The surface that the nanobody covered on redox-active disulfide protein 2, from a Heimdallarchaeota archaeon, consisted of a hydrophobic helical face and the loops beside it. All structures and outcomes described here were computed predictions, and none was measured experimentally.

Target sequence: MIKEIEVFGPGCAKCKALKKSAEEAVEKLGWTHVKILYNTDMADVIQRGISATPALAVDGKVVLSGRYLPVNKLVALLQESE

Starting nanobody: QVQLQESGGGLVQAGGSLRLSCAASGNTDALYFMGWYRQAPGKEREFVAAIEIGGTTYYADSVKGRFTISRDNAKNTVYLQMNSLKPEDTAVYYCASFVGGYWGQGTQVTVSS

Co-folded model of the target and the binder:
Amino acid sequence: MIKEIEVFGPGCAKCKALKKSAEEAVEKLGWTHVKILYNTDMADVIQRGISATPALAVDGKVVLSGRYLPVNKLVALLQESE
Amino acid sequence: QVQLQESGGGLVQAGGSLRLSCAASGNTDALYFMGWYRQAPGKEREFVAAIEIGGTTYYADSVKGRFTISRDNAKNTVYLQMNSLKPEDTAVYYCASFVGGYWGQGTQVTVSS
């Protein structure tokens, strides 16, 4: 059971778009238990070895980097991560 | 579409200095967070330094106090001033934009003893 989704980036337009897609995907899935975090701490991003943003992690594991996904594709990605 | 063009690499004696430049063209979102990585032969690419659009800087422990990253937003350019160079700094230095995951082609830095 996924507990947390974390979106990483310095706050650019694509970073905000991925955060919005994550919120919409969780809503479509009915996952009221999932926390969505928006991490703009670039020291943490660098320490984690993330060199491409926007990035998305599911329960601490990065599954997407360097781009955003529209809601329907993100739903599919999240279901694969369950 | 972002292009990153590095310059300023070369051969230098230990203790010397070099200044690398990276000019970004295309989508200016690339300037949000830019930096430098390096890769020595037979080693993994490692983080060197980065700078946010607002001026906040980040450094690997191995370069702190010797390297300074800076930016000129009017020129869409990021600089890496490398002082007190050591042979272990020898590597290909890559400019990177974190937003979108873009890389330059790399510039060789060779530090001789």

Residues were numbered sequentially along each chain, not by an antibody scheme. The target's helix presented Met42, Ala43 and Ile46, a patch covered by the binder's Phe33, Phe47, Tyr58 and Phe98. In the target's loops, Pro10 and Cys12 met the binder's Tyr32 and Val99, Ser51 met its Phe98 and Trp103, and Thr53 was hydrogen-bonded to its CDR3 backbone. Each candidate was built on and compared with the baseline, the best design up to that point.

In the computational screen, D29N with F98I was predicted to weaken binding. The binder's residue 29 lost a marginal contact with target Ala13. In CDR3, Ile98 kept the backbone pairing with target Thr53, but lost a further hydrogen bond to it and no longer reached Ile46. Packing on target Cys12 and Met42 also thinned elsewhere. Removal of the aromatic ring was a plausible cause, although the replacements were not separated.

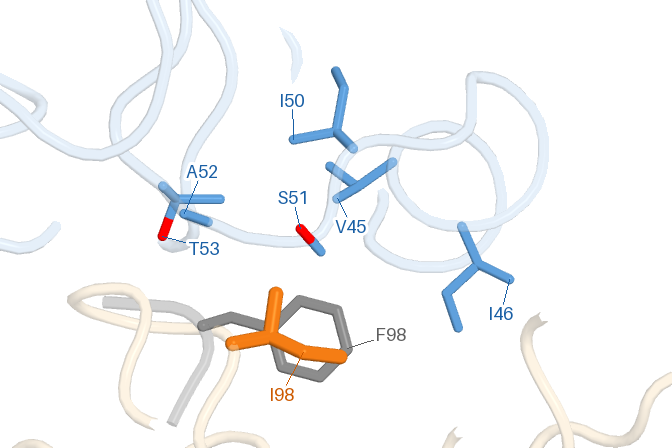
F98I is shown with the old side chain in gray, the new one in orange and target residues, including Ile46, Ser51 and Thr53, in blue. The close-ups each come from a single predicted structure, whose polar contacts are dashed; the text goes by what most predictions agree on, which may be fewer bonds.

G101S was evaluated for its effect on binding, and the prediction was strongly unfavorable. Gly101 in CDR3 had only grazed target Ser51 and Ala52, yet with serine the nanobody could not be placed reliably. The position may have required glycine's small size or backbone freedom.

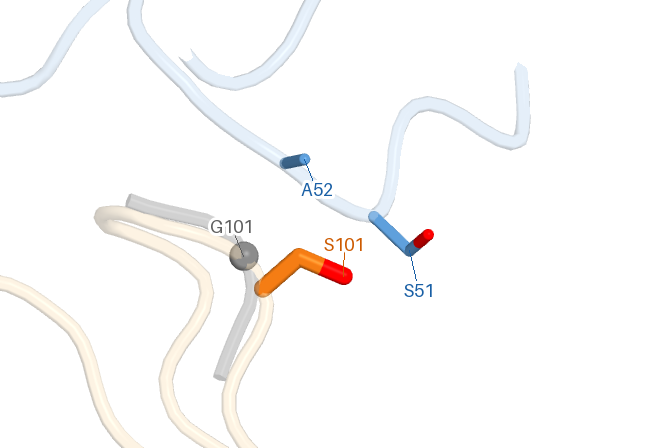
G101S is shown with target Ser51 and Ala52.

The variant carrying S97V and F98V was predicted to be a far worse binder than the baseline. The binder's Ser97 had lightly touched target Ser51, while Phe98 had engaged Ile46, Ser51 and Thr53. No dependable complex emerged, so it could only be inferred that adjacent β-branched residues suited this loop poorly.

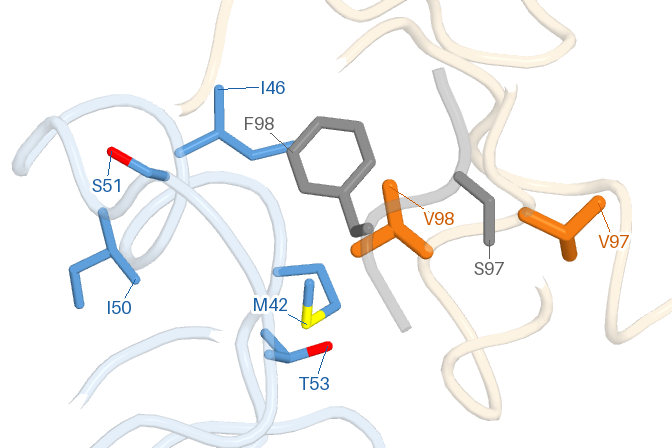
S97V and F98V are shown with target Ile46, Ser51 and Thr53.

S97T alone was predicted to weaken binding. Threonine kept serine's hydroxyl, added a methyl group and made the same glancing contact with target Ser51. The contacts did not explain the decline.

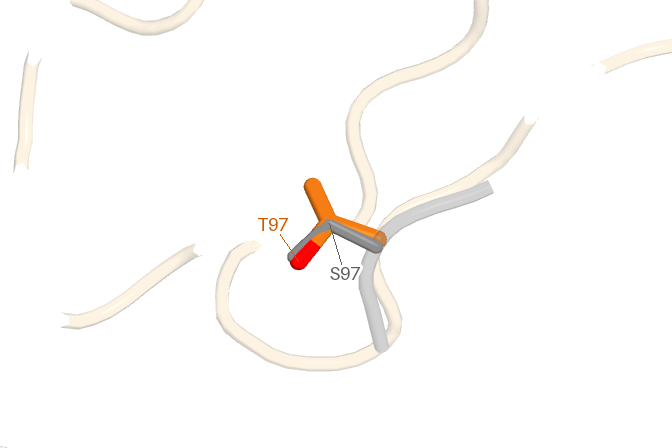
S97T is shown with no target residue near enough to be drawn.

For G100H with G101Q, the computed effect was strongly unfavorable. The binder's Gly100 had paired with the backbone of target Thr53, and Gly101 had lain beside Ser51 and Ala52. With both enlarged, the binding geometry became uncertain, perhaps through crowding or a change in loop shape.

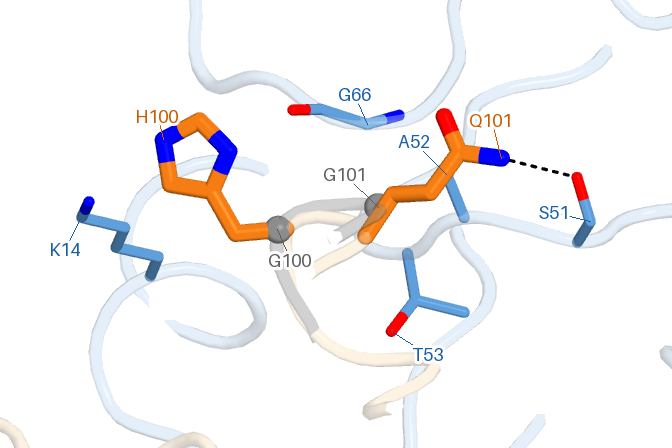
G100H and G101Q are shown with target Lys14, Ser51, Ala52, Thr53 and Gly66.

The candidate combining F33T and G100R was modelled as a much poorer binder than the baseline. It removed a CDR1 ring that had spanned target Pro10, Met42 and Ile46, and put a long, charged side chain where CDR3 paired with Thr53. No reliable arrangement was found, and either replacement could have been responsible.

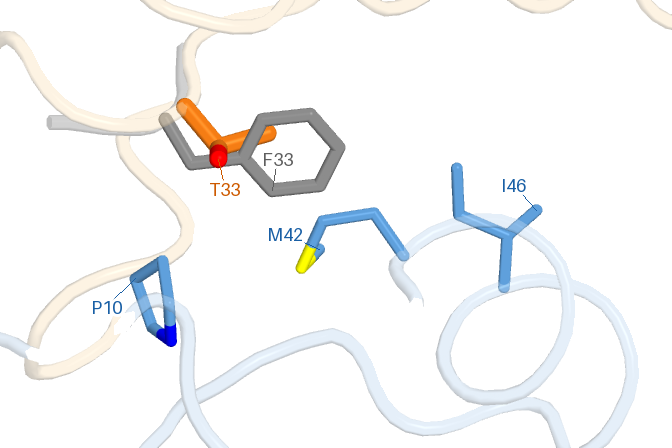
F33T is shown with target Pro10, Met42 and Ile46.

In the screen, F98Q was predicted to weaken binding. Glutamine retained the backbone pairing with target Thr53, lay against Ser51, Ala52 and Thr53, and hydrogen-bonded to the backbone of Ile50. It gave up phenylalanine's contact with Ile46, however, along with the additional bond to Thr53. New polar contacts apparently could not compensate for a ring resting on the hydrophobic helix.

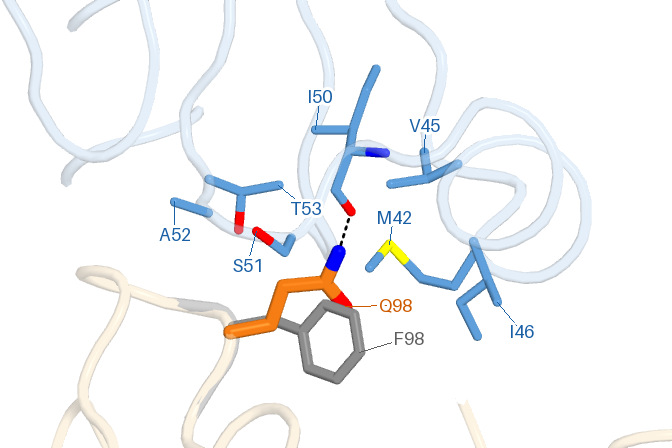
F98Q is shown with target Ile46, Ile50, Ser51, Ala52 and Thr53.

When G100A was evaluated, the prediction was unfavorable. Alanine preserved the backbone bond to target Thr53, and the binder's Glu52 gained contact with Met42, but its Trp103 came away from Ser51. Even a methyl group may have shifted the seating of CDR3.

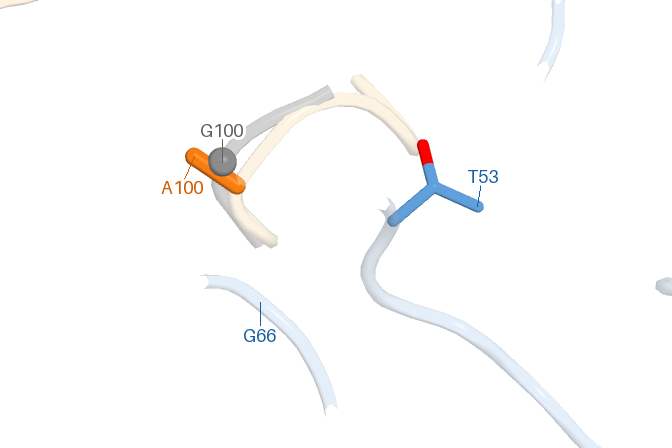
G100A is shown with target Thr53 and Gly66.

The E52D variant was predicted to bind better than the baseline and was carried forward. Glu52 in CDR2 had brushed target Met42, whereas the shorter aspartate made no persistent contact, and the binder's framework Tyr37 now rested on target Ser51. Drawing a carboxylate back from the hydrophobic patch may have let the surfaces fit more closely.

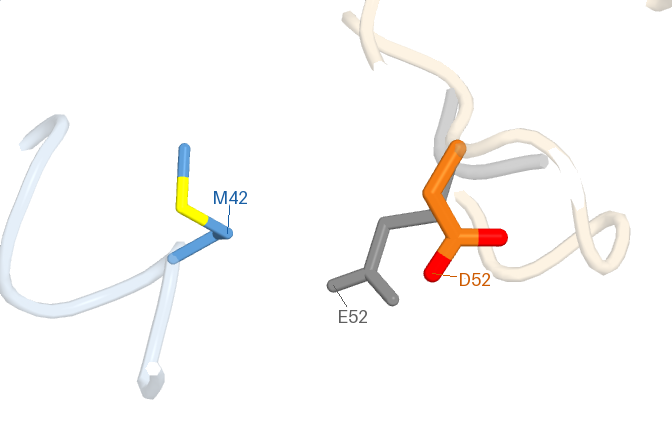
E52D is shown with target Met42.

On this baseline, Y58L was predicted to weaken binding. Tyr58 in CDR2 had covered target Met42, Ala43 and Ile46, but leucine did not extend to Ile46, and the binder's Tyr37 and Trp103 both left Ser51. Hydrophobicity alone seemed insufficient without the reach of the ring.

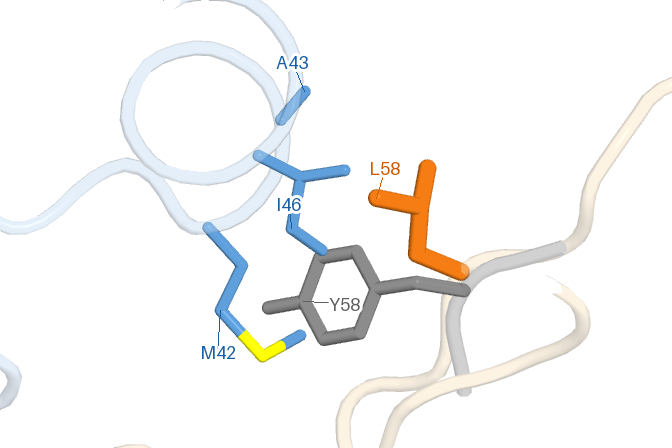
Y58L is shown with target Met42, Ala43 and Ile46.

The computed effect of F33Y was strongly unfavorable. Tyrosine kept the contacts with target Pro10 and Met42 and added a hydrogen bond to the backbone of Thr40, but lost Ile46, while the binder's Tyr37 parted from Ser51. Accommodating the hydroxyl probably displaced the ring from a more valuable nonpolar contact.

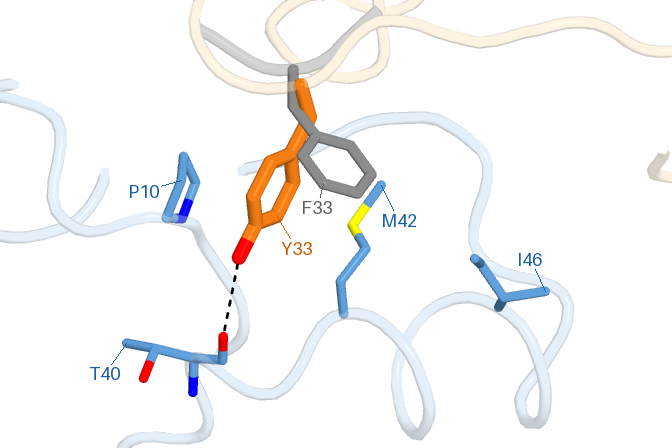
F33Y is shown with target Pro10, Thr40, Met42 and Ile46.

The G101I variant was expected to bind far worse than the baseline. Where glycine had skimmed target Ser51 and Ala52, isoleucine left no trustworthy model of the complex. A nonpolar side chain thus fared like polar serine, which suggested a constraint of space or conformation.

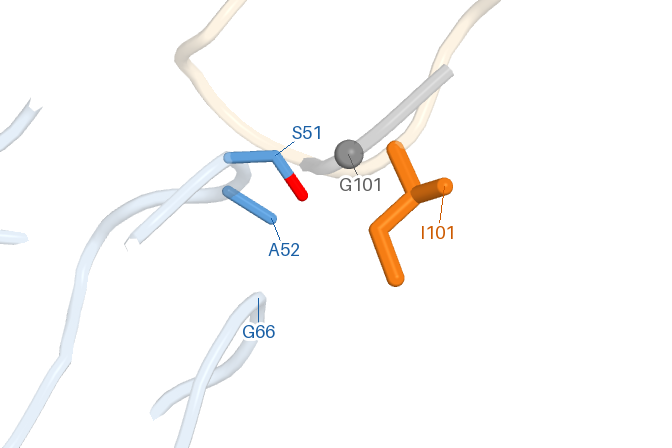
G101I is shown with target Ser51, Ala52 and Gly66.

Together, Y32I and I53V were predicted to strengthen binding, and both joined E52D in the baseline. Tyr32 in CDR1 had lain across target Pro10, Gly11 and Cys12, whereas isoleucine touched only Pro10. The binder's residue 53 made no lasting contact in either form, and its Phe98 lost the additional bond to target Thr53. These contacts did not account for the gain, and neither replacement could be credited alone.

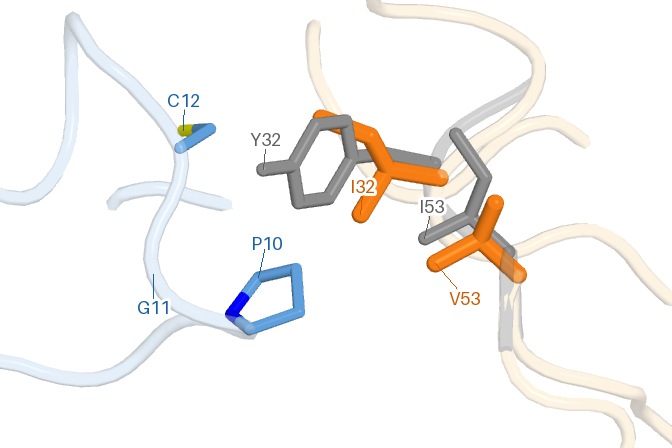
Y32I and I53V are shown with target Pro10, Gly11 and Cys12.

G100E was evaluated, and the predicted effect was unfavorable. Glutamate kept the backbone pairing with target Thr53 and formed a salt bridge with Lys14, while the binder's Phe98 recovered its additional bond to Thr53. The contacts alone did not explain the result. As with alanine, giving up glycine may have carried a conformational cost.

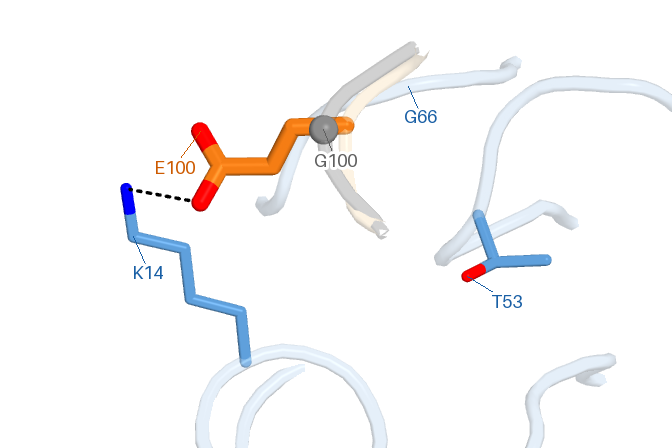
G100E is shown with target Lys14, Thr53 and Gly66.

The G101Y candidate was modelled as a far weaker binder than the baseline. With a large ring in place of the glycine beside target Ser51 and Ala52, the nanobody again had no well-defined placement, consistent with a position intolerant of side chains.

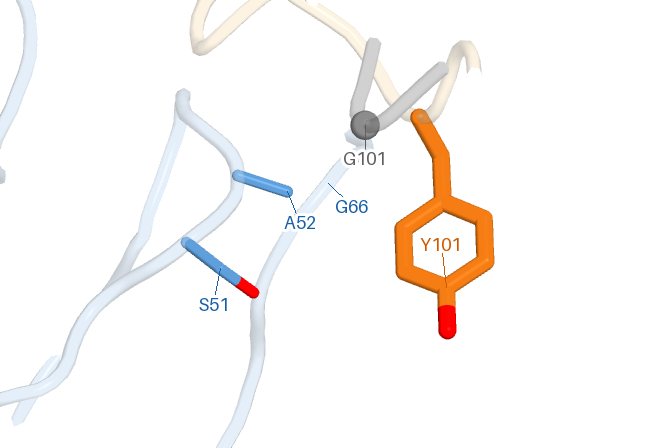
G101Y is shown with target Ser51, Ala52 and Gly66.

In the screen, A30D was predicted to strengthen binding, and it was retained. Ala30 in CDR1 had made no stable contact, whereas aspartate formed a salt bridge with target Lys14. The binder's Phe98 also reached target Met42 and regained its additional bond to Thr53. Unlike G100E, this replacement engaged the lysine without sacrificing a CDR3 glycine, which may explain their opposite outcomes.

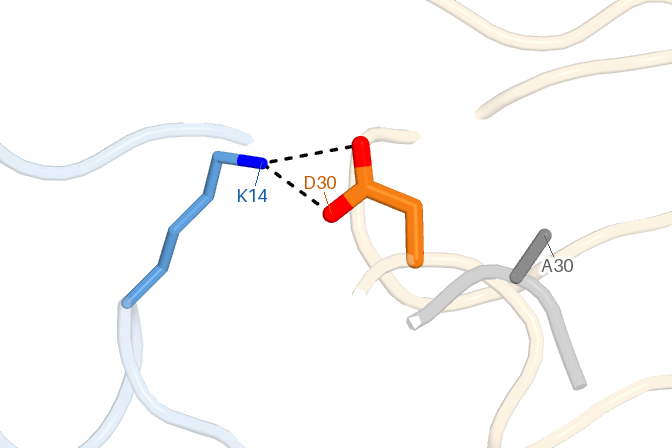
A30D is shown with target Lys14.

The best design overall carried A30D, Y32I, E52D and I53V. It was predicted to bind far better than the starting nanobody, and its interface was modelled with confidence.

Final nanobody: QVQLQESGGGLVQAGGSLRLSCAASGNTDDLIFMGWYRQAPGKEREFVAAIDVGGTTYYADSVKGRFTISRDNAKNTVYLQMNSLKPEDTAVYYCASFVGGYWGQGTQVTVSS

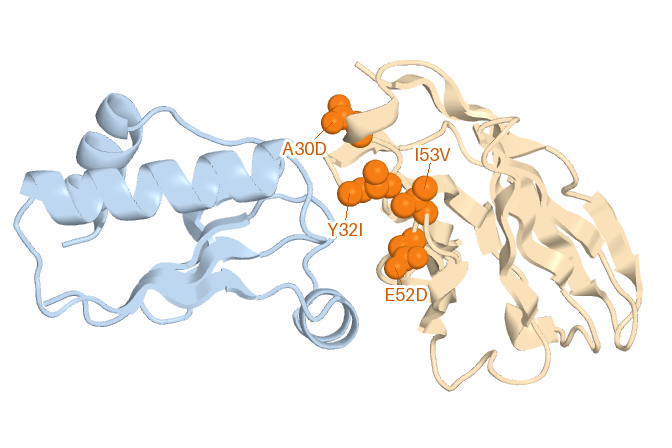
The whole final complex is shown with the target in pale blue, the binder in pale orange and the side chains that differ from the start as orange spheres.

Taken together, the predictions favored a binder that covered the target's Met42, Ala43 and Ile46 patch with aromatic rings. Phe33, Tyr58 and Phe98 supplied these, alongside the unvaried Phe47, and every candidate in which one of those positions lost target Ile46 fared worse, even with a new hydrogen bond. They also favored a CDR3 that paired with target Thr53 through the backbone of Phe98 and Gly100, with serine at 97 and glycine at 101. Around this core, the binder's nonpolar Ile32 and Val99 covered target Pro10 and Cys12 in the final model, and its aromatic Tyr37 and Trp103 rested on Ser51.

The predicted gains came from the margins of the binder's interface: an aspartate at 30 facing target Lys14, a shorter acid at 52, and the pairing of Ile32 with Val53. The predictions argued against exchanging the central rings for aliphatic or polar side chains, adding a hydroxyl to Phe33, branching at 97, and placing a side chain at 100 or, above all, at 101.